# Editing a minibinder against a Nudix hydrolase domain

The target is a Nudix hydrolase domain-containing protein from the Terrabacteria group. Its site combines strands and loops carrying W52, I62 and F96 with acidic helix residues such as E80 and D144. All structures and binding effects here are computed, and none are measured.

Target sequence: MPICINQNGDVFDEFLPVSEEEAAQMNLDFPITHALVVARNKDGFLLLHNTWKNHWELPGGILEPGESLRECAIREMAEETNQTSDHVTFRGMMKFRLKDGRIEYGGLFCADIDQERPFVINNEASRIVFWDGQQDIGYIDEIDKELLKYY

Starting binder, 71 residues: MTEEEERELLQQRKEKFLRRAIRRFEWMVEFAGPGAGEAIAEAADMLAKLRRWVQTDEPDPSEFLDAFGFR

This is the structural model for those sequences.
């Protein structure tokens, strides 16, 4: 049974709690395409508002050629939120089934943000929040909201 | 933010979407099984439309934005 489904019809099918070294050596029948980061500070979970998708989501994005999952996670968090961390920990691999039937894997990282940096507007995000789990901030992608449990 | 700055961000976003679509197409080809030729050809045609949209704002992007969606 799937873990959850978002409004777009994407399915979070499975979480594989493998080590980062195991993930780097996996032979998978489907591509490893992206990394996501569950980052926290004292106030809550780091989310960004994606203007094109009109929802809140986790920082992350597509692997560049030659880029490791860890490099991707760190780069995307910095680019999309202007946040960095000295404590980035791999949690495992995620298996997704997209609405068009394609299957993709992603890497999930967690991060601790010690010093909040100011948001800088960018080509992906219109704003960020450190979400306490209680405040009503509008629509959060259901898969990304579920992933917060993996912090 | 000025109108010029807003236009530049939009162009950067379009170019980023194009780079993501190209990467997705590359994975589609790499992981294609026997009999995937028609699907690959359709994706290549859609990619050509997306490239044109990034440069000229034509055609309407809604069809190929949906086709190259990411998580």
């Amino acid at each position: 049974m799937p873990i959850c489904i978002n409004q777009n019809g994407d399915v979070f099918d499975e979480f594989l709690p493998v080590s980062e070294e195991e993930a780097a050596q996996m032979n998978l029948d489907f591509p490893i395409t992206h990394a996501l980061v569950v980052a926290r500070n004292k106030d809550g979970f780091l989310l960004l508002h994606n203007t094109w998708k009109n929802h809140w989501e986790l920082p992350g994005g597509i692997l560049e050629p030659g880029e490791s999952l860890r490099e991707c996670a760190i780069r995307e968090m910095a680019e999309e939120t202007n946040q960095t961390s000295d404590h980035v920990t791999f949690r495992g691999m995620m298996k997704f089934r997209l609405k068009d039937g394609r299957i993709e894997y992603g890497g999930l990282f967690c991060a601790d943000i010690d010093q909040e940096r100011p948001f800088v507007i960018n080509n992906e995000a219109s704003r960020i929040v450190f979400w306490d789990g209680q405040q009503d901030i509008g629509y959060i992608d259901e898969i990304d909201k579920e992933l917060l449990k993996y912090y | 933010m000025t109108e010029e700055e807003e236009r530049e961000l939009l162009q950067q976003r379009k170019e980023k979407f194009l780079r993501r679509a190209i990467r997705r197409f590359e994975w589609m080809v790499e992981f294609a099984g026997p009999g995937a030729g028609e699907a690959i050809a359709e994706a290549a045609d859609m990619l050509a439309k997306l490239r044109r949209w990034v440069q000229t704002d034509e055609p309407d992007p809604s069809e190929f934005l949906d086709a190259f969606g990411f998580r």

Edits are always in the binder. Each design is compared with the baseline, the best design so far, which is initially the starting binder.

## Helix 1 and the C-terminal tail

R24K with R71E is predicted to be strongly unfavorable for binding. In the baseline, binder R24 forms a salt bridge with target E104, and R71 forms one with target D144. The variant has no reliable pose. Reversing the charge beside D144 is a plausible cause, but the edits are not separated.

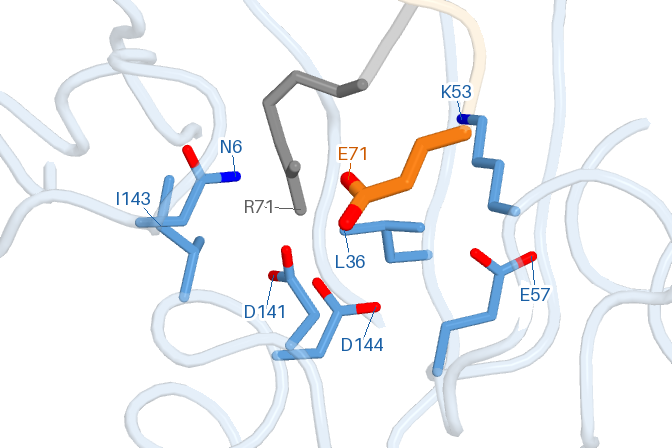
R71E near target K53, E57 and D144, with the old side chain gray, the new one orange and target residues blue, as in all close-ups. The close-ups each come from a single predicted structure, whose polar contacts are dashed; the description keeps to bonds found in a majority of the models.

R13Y with R23E appears, in the prediction, to impair binding severely. Binder R13 originally rests against target W52 and N123, while R23 lies on target I62 and P65 and hydrogen-bonds to the L63 backbone. Glutamate cannot donate that bond, but with no dependable pose again, either edit could be responsible.

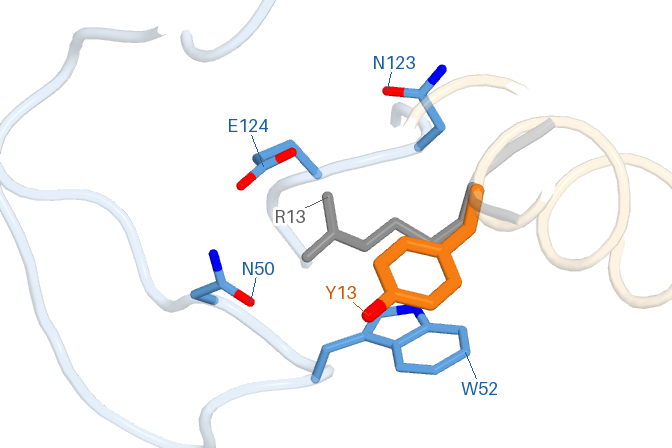
R13Y near target W52 and N123, with the variant laid onto the earlier design's pose.

Predicted affinity following K14R and L65K decreases sharply from the baseline. Binder position 14 has no stable contact before or after, and position 65 goes from grazing target W52 to grazing target K53. Such marginal contacts do not explain the loss.

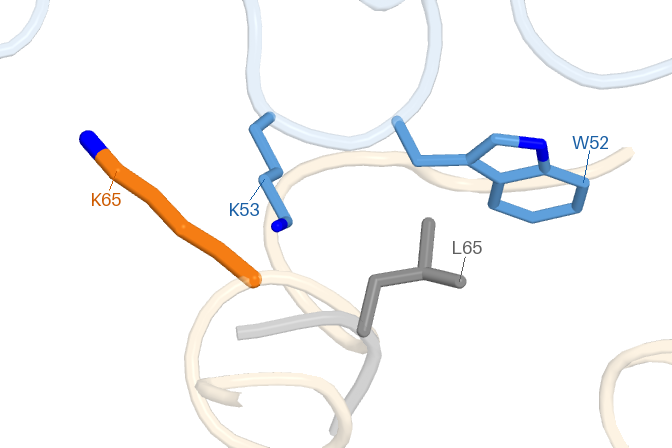
L65K near target W52 and K53, with the old binder laid onto the new pose.

R13V with R71K, placed in the baseline, leaves modelled binding about where it was. Valine retains the packing on target W52 and N123. K71 trades contacts with target K53, I143 and D144 for packing on L36, a salt bridge with E57 and a hydrogen bond to the L58 backbone. The terminal positive charge seems to have alternative partners here. Neither edit is kept.

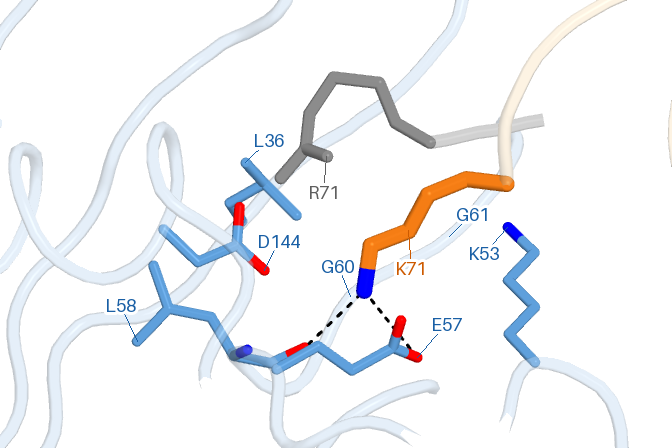
R71K near target L36, E57, L58 and D144, with the old binder laid onto the new pose.

Entry note: the F70R variant is predicted to bind more tightly than the baseline. The phenylalanine only brushes target K53 and I62. Arginine packs against target D10, F96, L98 and I143, bonds through its backbone to K53, and forms salt bridges with D141 and D144. Its long aliphatic stem and charged tip probably suit this mix of hydrophobic and acidic residues. F70R enters the baseline.

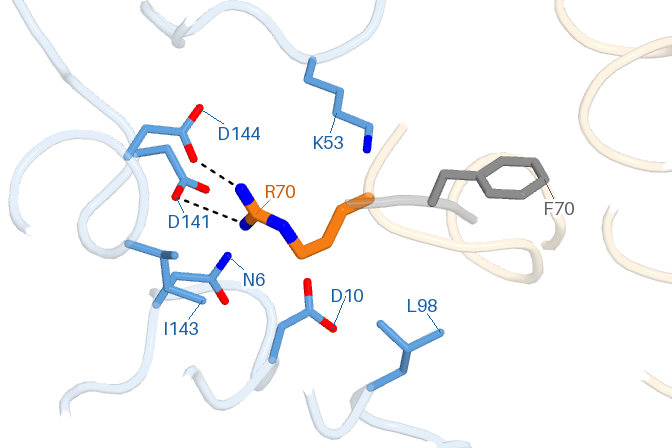
F70R among target D10, K53, L98, D141, I143 and D144.

## The face of helix 1

R13Y, K16V and F31L together are predicted to be unfavorable for binding. Binder R13, which now hydrogen-bonds to the target N122 backbone, becomes a tyrosine that contacts only target W52. V16 loses the lysine's hydrogen bond to target N123 and salt bridge with E124. L31 reaches only target P31, where phenylalanine also covered D29 and F30. Any of these losses could contribute.

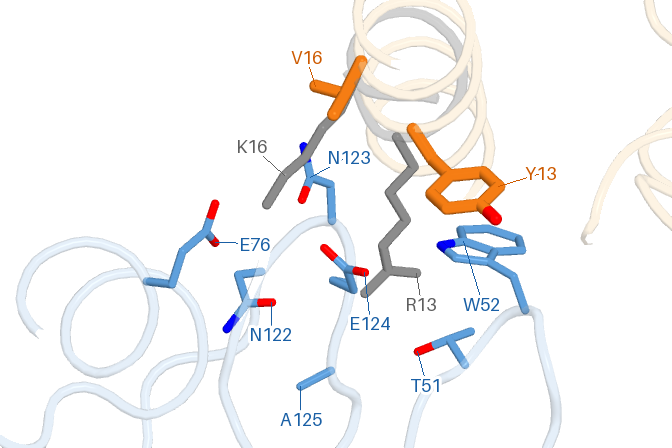
R13Y and K16V near target W52, N122, N123 and E124.

W27F appears to have essentially no effect on computed binding. Both rings lie against target P31, T33 and I62, suggesting that the smaller aromatic is enough for this patch. The baseline retains tryptophan.

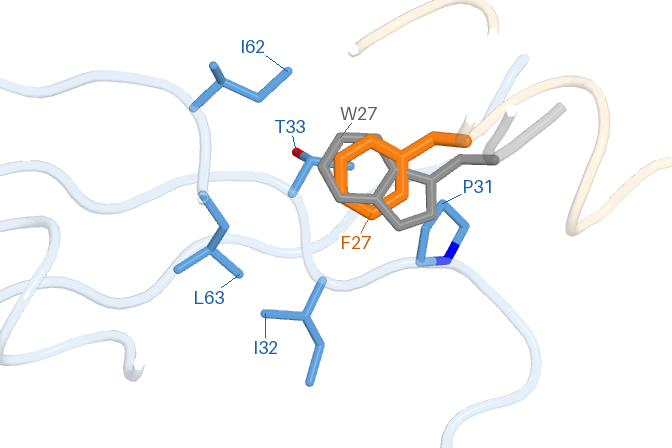
W27F against target P31, T33 and I62.

Predicted affinity following R13L, R20Q and M28Q decreases relative to the baseline. L13 still packs on target W52 and N123 but cannot bond to the N122 backbone. Q20 stays on target I62 without arginine's salt bridges to E80 and E124, and Q28 makes less contact with target R102 than methionine does. The lost polar interactions are a likely cost, though no edit is isolated.

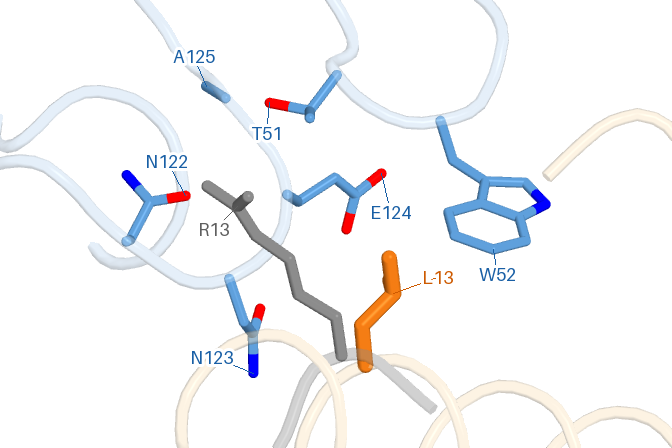
R13L near target W52, N122 and N123.

## Where helix 1 and the tail meet the target

K14Y with D66K, placed in the baseline, shifts modelled binding very unfavorably. Binder K14 now packs on target W52, which tyrosine scarcely reaches. Position 66 goes from skimming target N8 and K53 to packing and backbone bonding with N8. A lysine near target K53 and K99 might be repelled, but the contacts do not settle the cause.

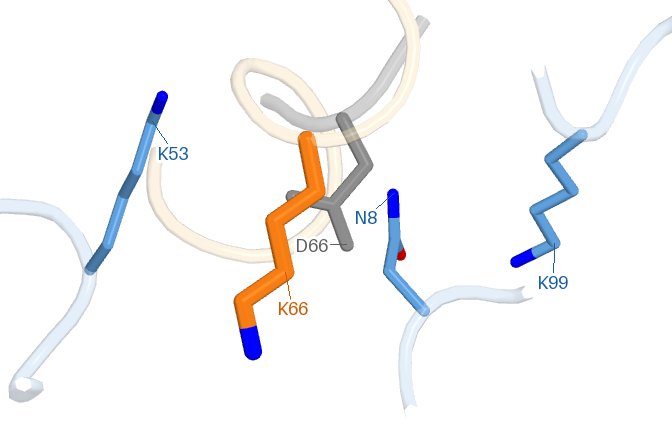
D66K near target N8, K53 and K99.

Entry note: the variant with R24N, W27F and A67K is expected to bind more tightly than the baseline. N24 stays on target I62, giving up both a salt bridge with E104 and a like-charge approach to R102. F27 preserves the ring's contacts, and K67 loses alanine's backbone bond to target R102. Elsewhere, binder K16 gains a salt bridge with target E80, and R13 a bond to the target A125 backbone. Relief of repulsion at position 24 may help, but only W27F has been tried alone, with a neutral prediction. All three edits carry forward.

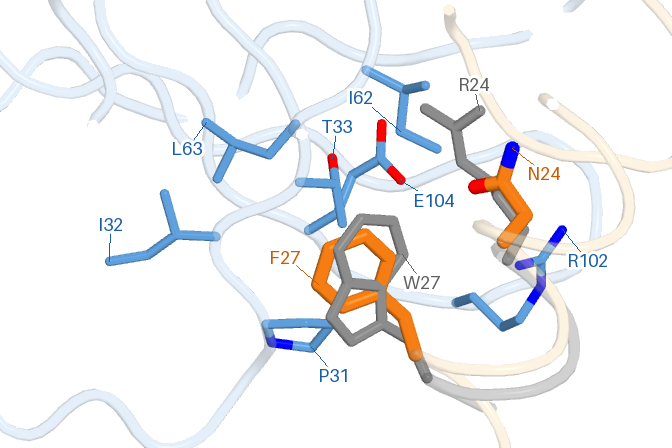
W27F and R24N near target P31, T33, I62, R102 and E104.

## Around target W52 and N123

R13Q, W53F and L65V together are predicted to be highly unfavorable for binding. Q13 keeps the packing on target W52 and N123 but loses the hydrogen bonds to the N122 and A125 backbone. Binder F53, in helix 2, no longer holds the tryptophan's contact with target W52. V65 keeps leucine's contact with that residue and adds target K53. Positions 13 and 53 are both suspects.

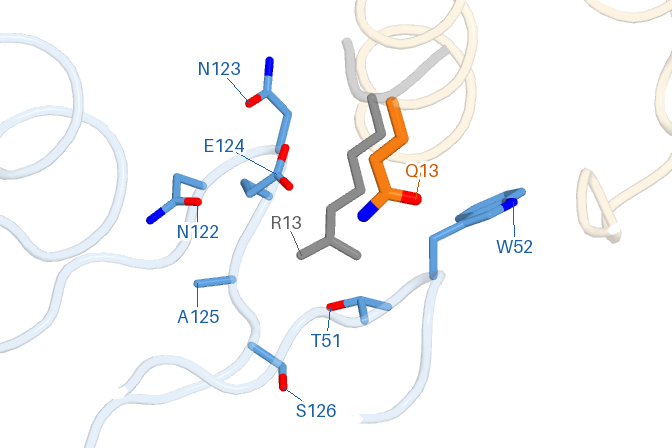
R13Q near target W52, N122, N123 and A125.

R13A alone appears to impair computed binding severely. Alanine still touches target W52 and N123, but the bonds to the N122 and A125 backbone vanish, as do binder K16's contacts with N123. Arginine probably anchors this target loop by donating hydrogen bonds to its carbonyls. The earlier tolerance of valine came alongside R71K, in a baseline where R13 did not yet make these bonds.

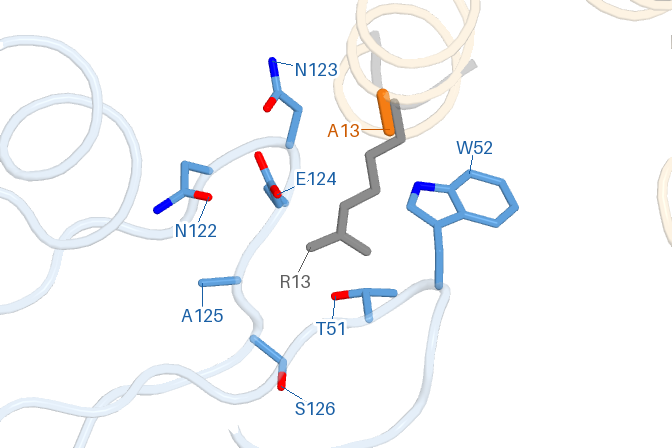
R13A near target W52, N122, N123 and A125.

## Charged positions along the binder

Predicted affinity following E58D and D66N is maintained at about the baseline level. Binder position 58 has no lasting target contact with either acid. Position 66 exchanges a salt bridge with target K99 for packing and a hydrogen bond with N8, apparently an even trade. Neither edit is kept.

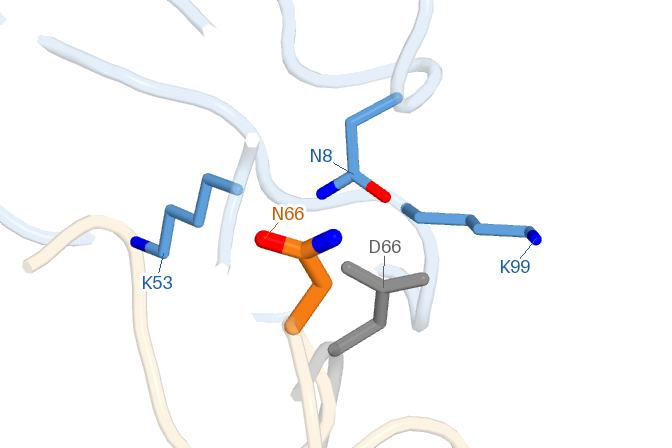
D66N near target N8, K53 and K99.

R20K with M28R, placed in the baseline, shifts modelled binding favorably. K20 reproduces arginine's packing on target I62 and salt bridge with E124. R28 lies against target R102 as methionine did, despite their like charges. Binder F68 gains a backbone bond to target R102, but the contacts offer no clear explanation for the improvement. Both edits join the baseline.

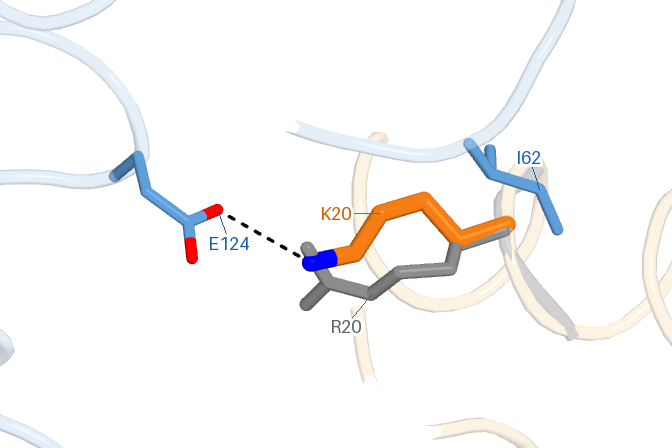
R20K beside target I62 and E124.

Entry note: the variant with K20R and R23M is predicted to bind far less tightly than the baseline. R20 pairs with target E76 and E80 instead of E124, and binder K16 also loses target E124 and N123. M23 packs on target I62 and E64, losing P65 and the hydrogen bond to the L63 backbone. Since earlier baselines accommodate R20, R23M is the likelier cause, although it is not tested alone.

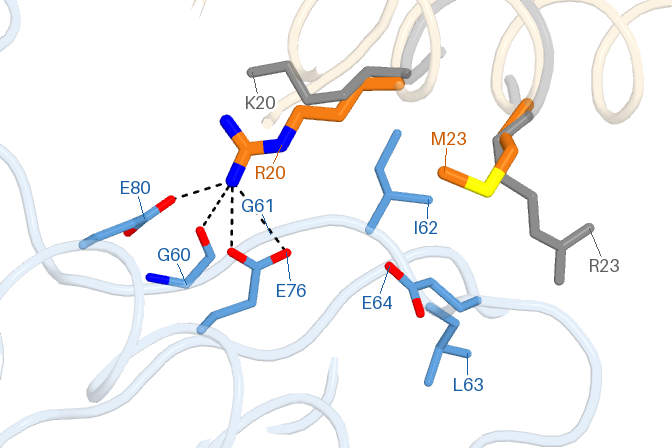
K20R and R23M near target I62, L63, E64, E76 and E80.

D45A with D66N is predicted to be neutral for binding. Binder position 45, in helix 2, makes no steady contact either way. N66 again gives up target K99 and settles against N8, suggesting that this salt bridge is dispensable. The baseline stands.

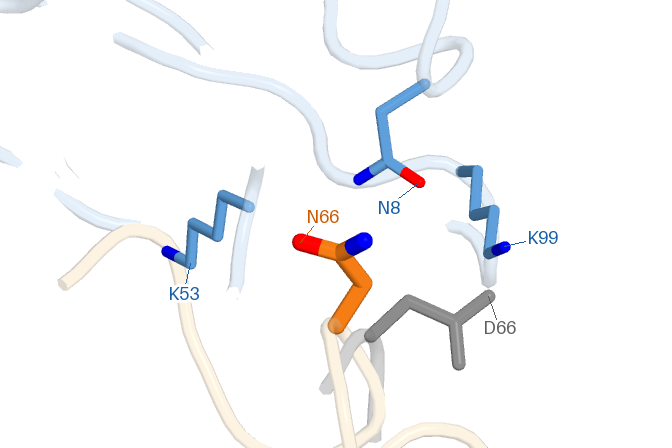
D66N beside target N8, K53 and K99.

## What the target wants

The best design carries R20K, R24N, W27F, M28R, A67K and F70R. It has a confidently modelled interface and is predicted to bind far better than the starting binder.

Final binder: MTEEEERELLQQRKEKFLRKAIRNFEFRVEFAGPGAGEAIAEAADMLAKLRRWVQTDEPDPSEFLDKFGRR

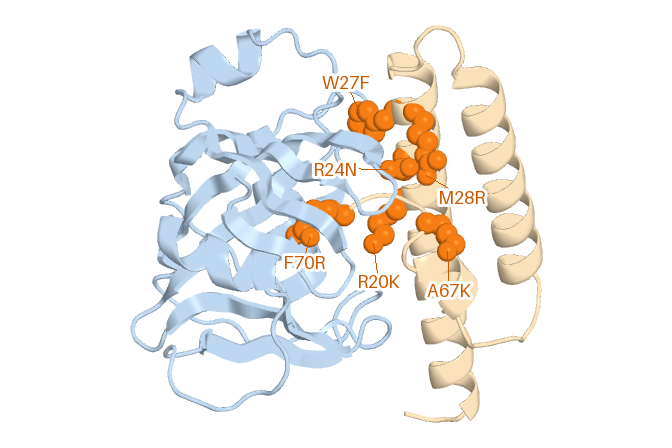
The final complex, with the target pale blue, the binder pale orange and side chains that differ from the start as orange spheres.

The predictions favor a basic tail. Binder R70, the only gain traced to a single edit, lies along target F96, L98 and I143 and pairs with D144. Position 71 suits a positive side chain reaching target E57.

On helix 1, they favor arginine at 13 for the target's N122 and A125 backbone and, less certainly, at 23 for its L63 backbone. Lysines at 16 and 20 meet the acidic region around target E124. Either tested aromatic serves at 27, while binder F31 covers target D29 to P31 and binder W53 meets target W52. N24, R28 and K67 belong to favorable combinations, with their individual value unknown.

The clearest thing to avoid is truncating R13 to alanine. Evidence from combined edits also cautions against removing the positive charges at 16, 20, 23 and 71, replacing K14 or L65, and putting lysine at 66, where asparagine is tolerated.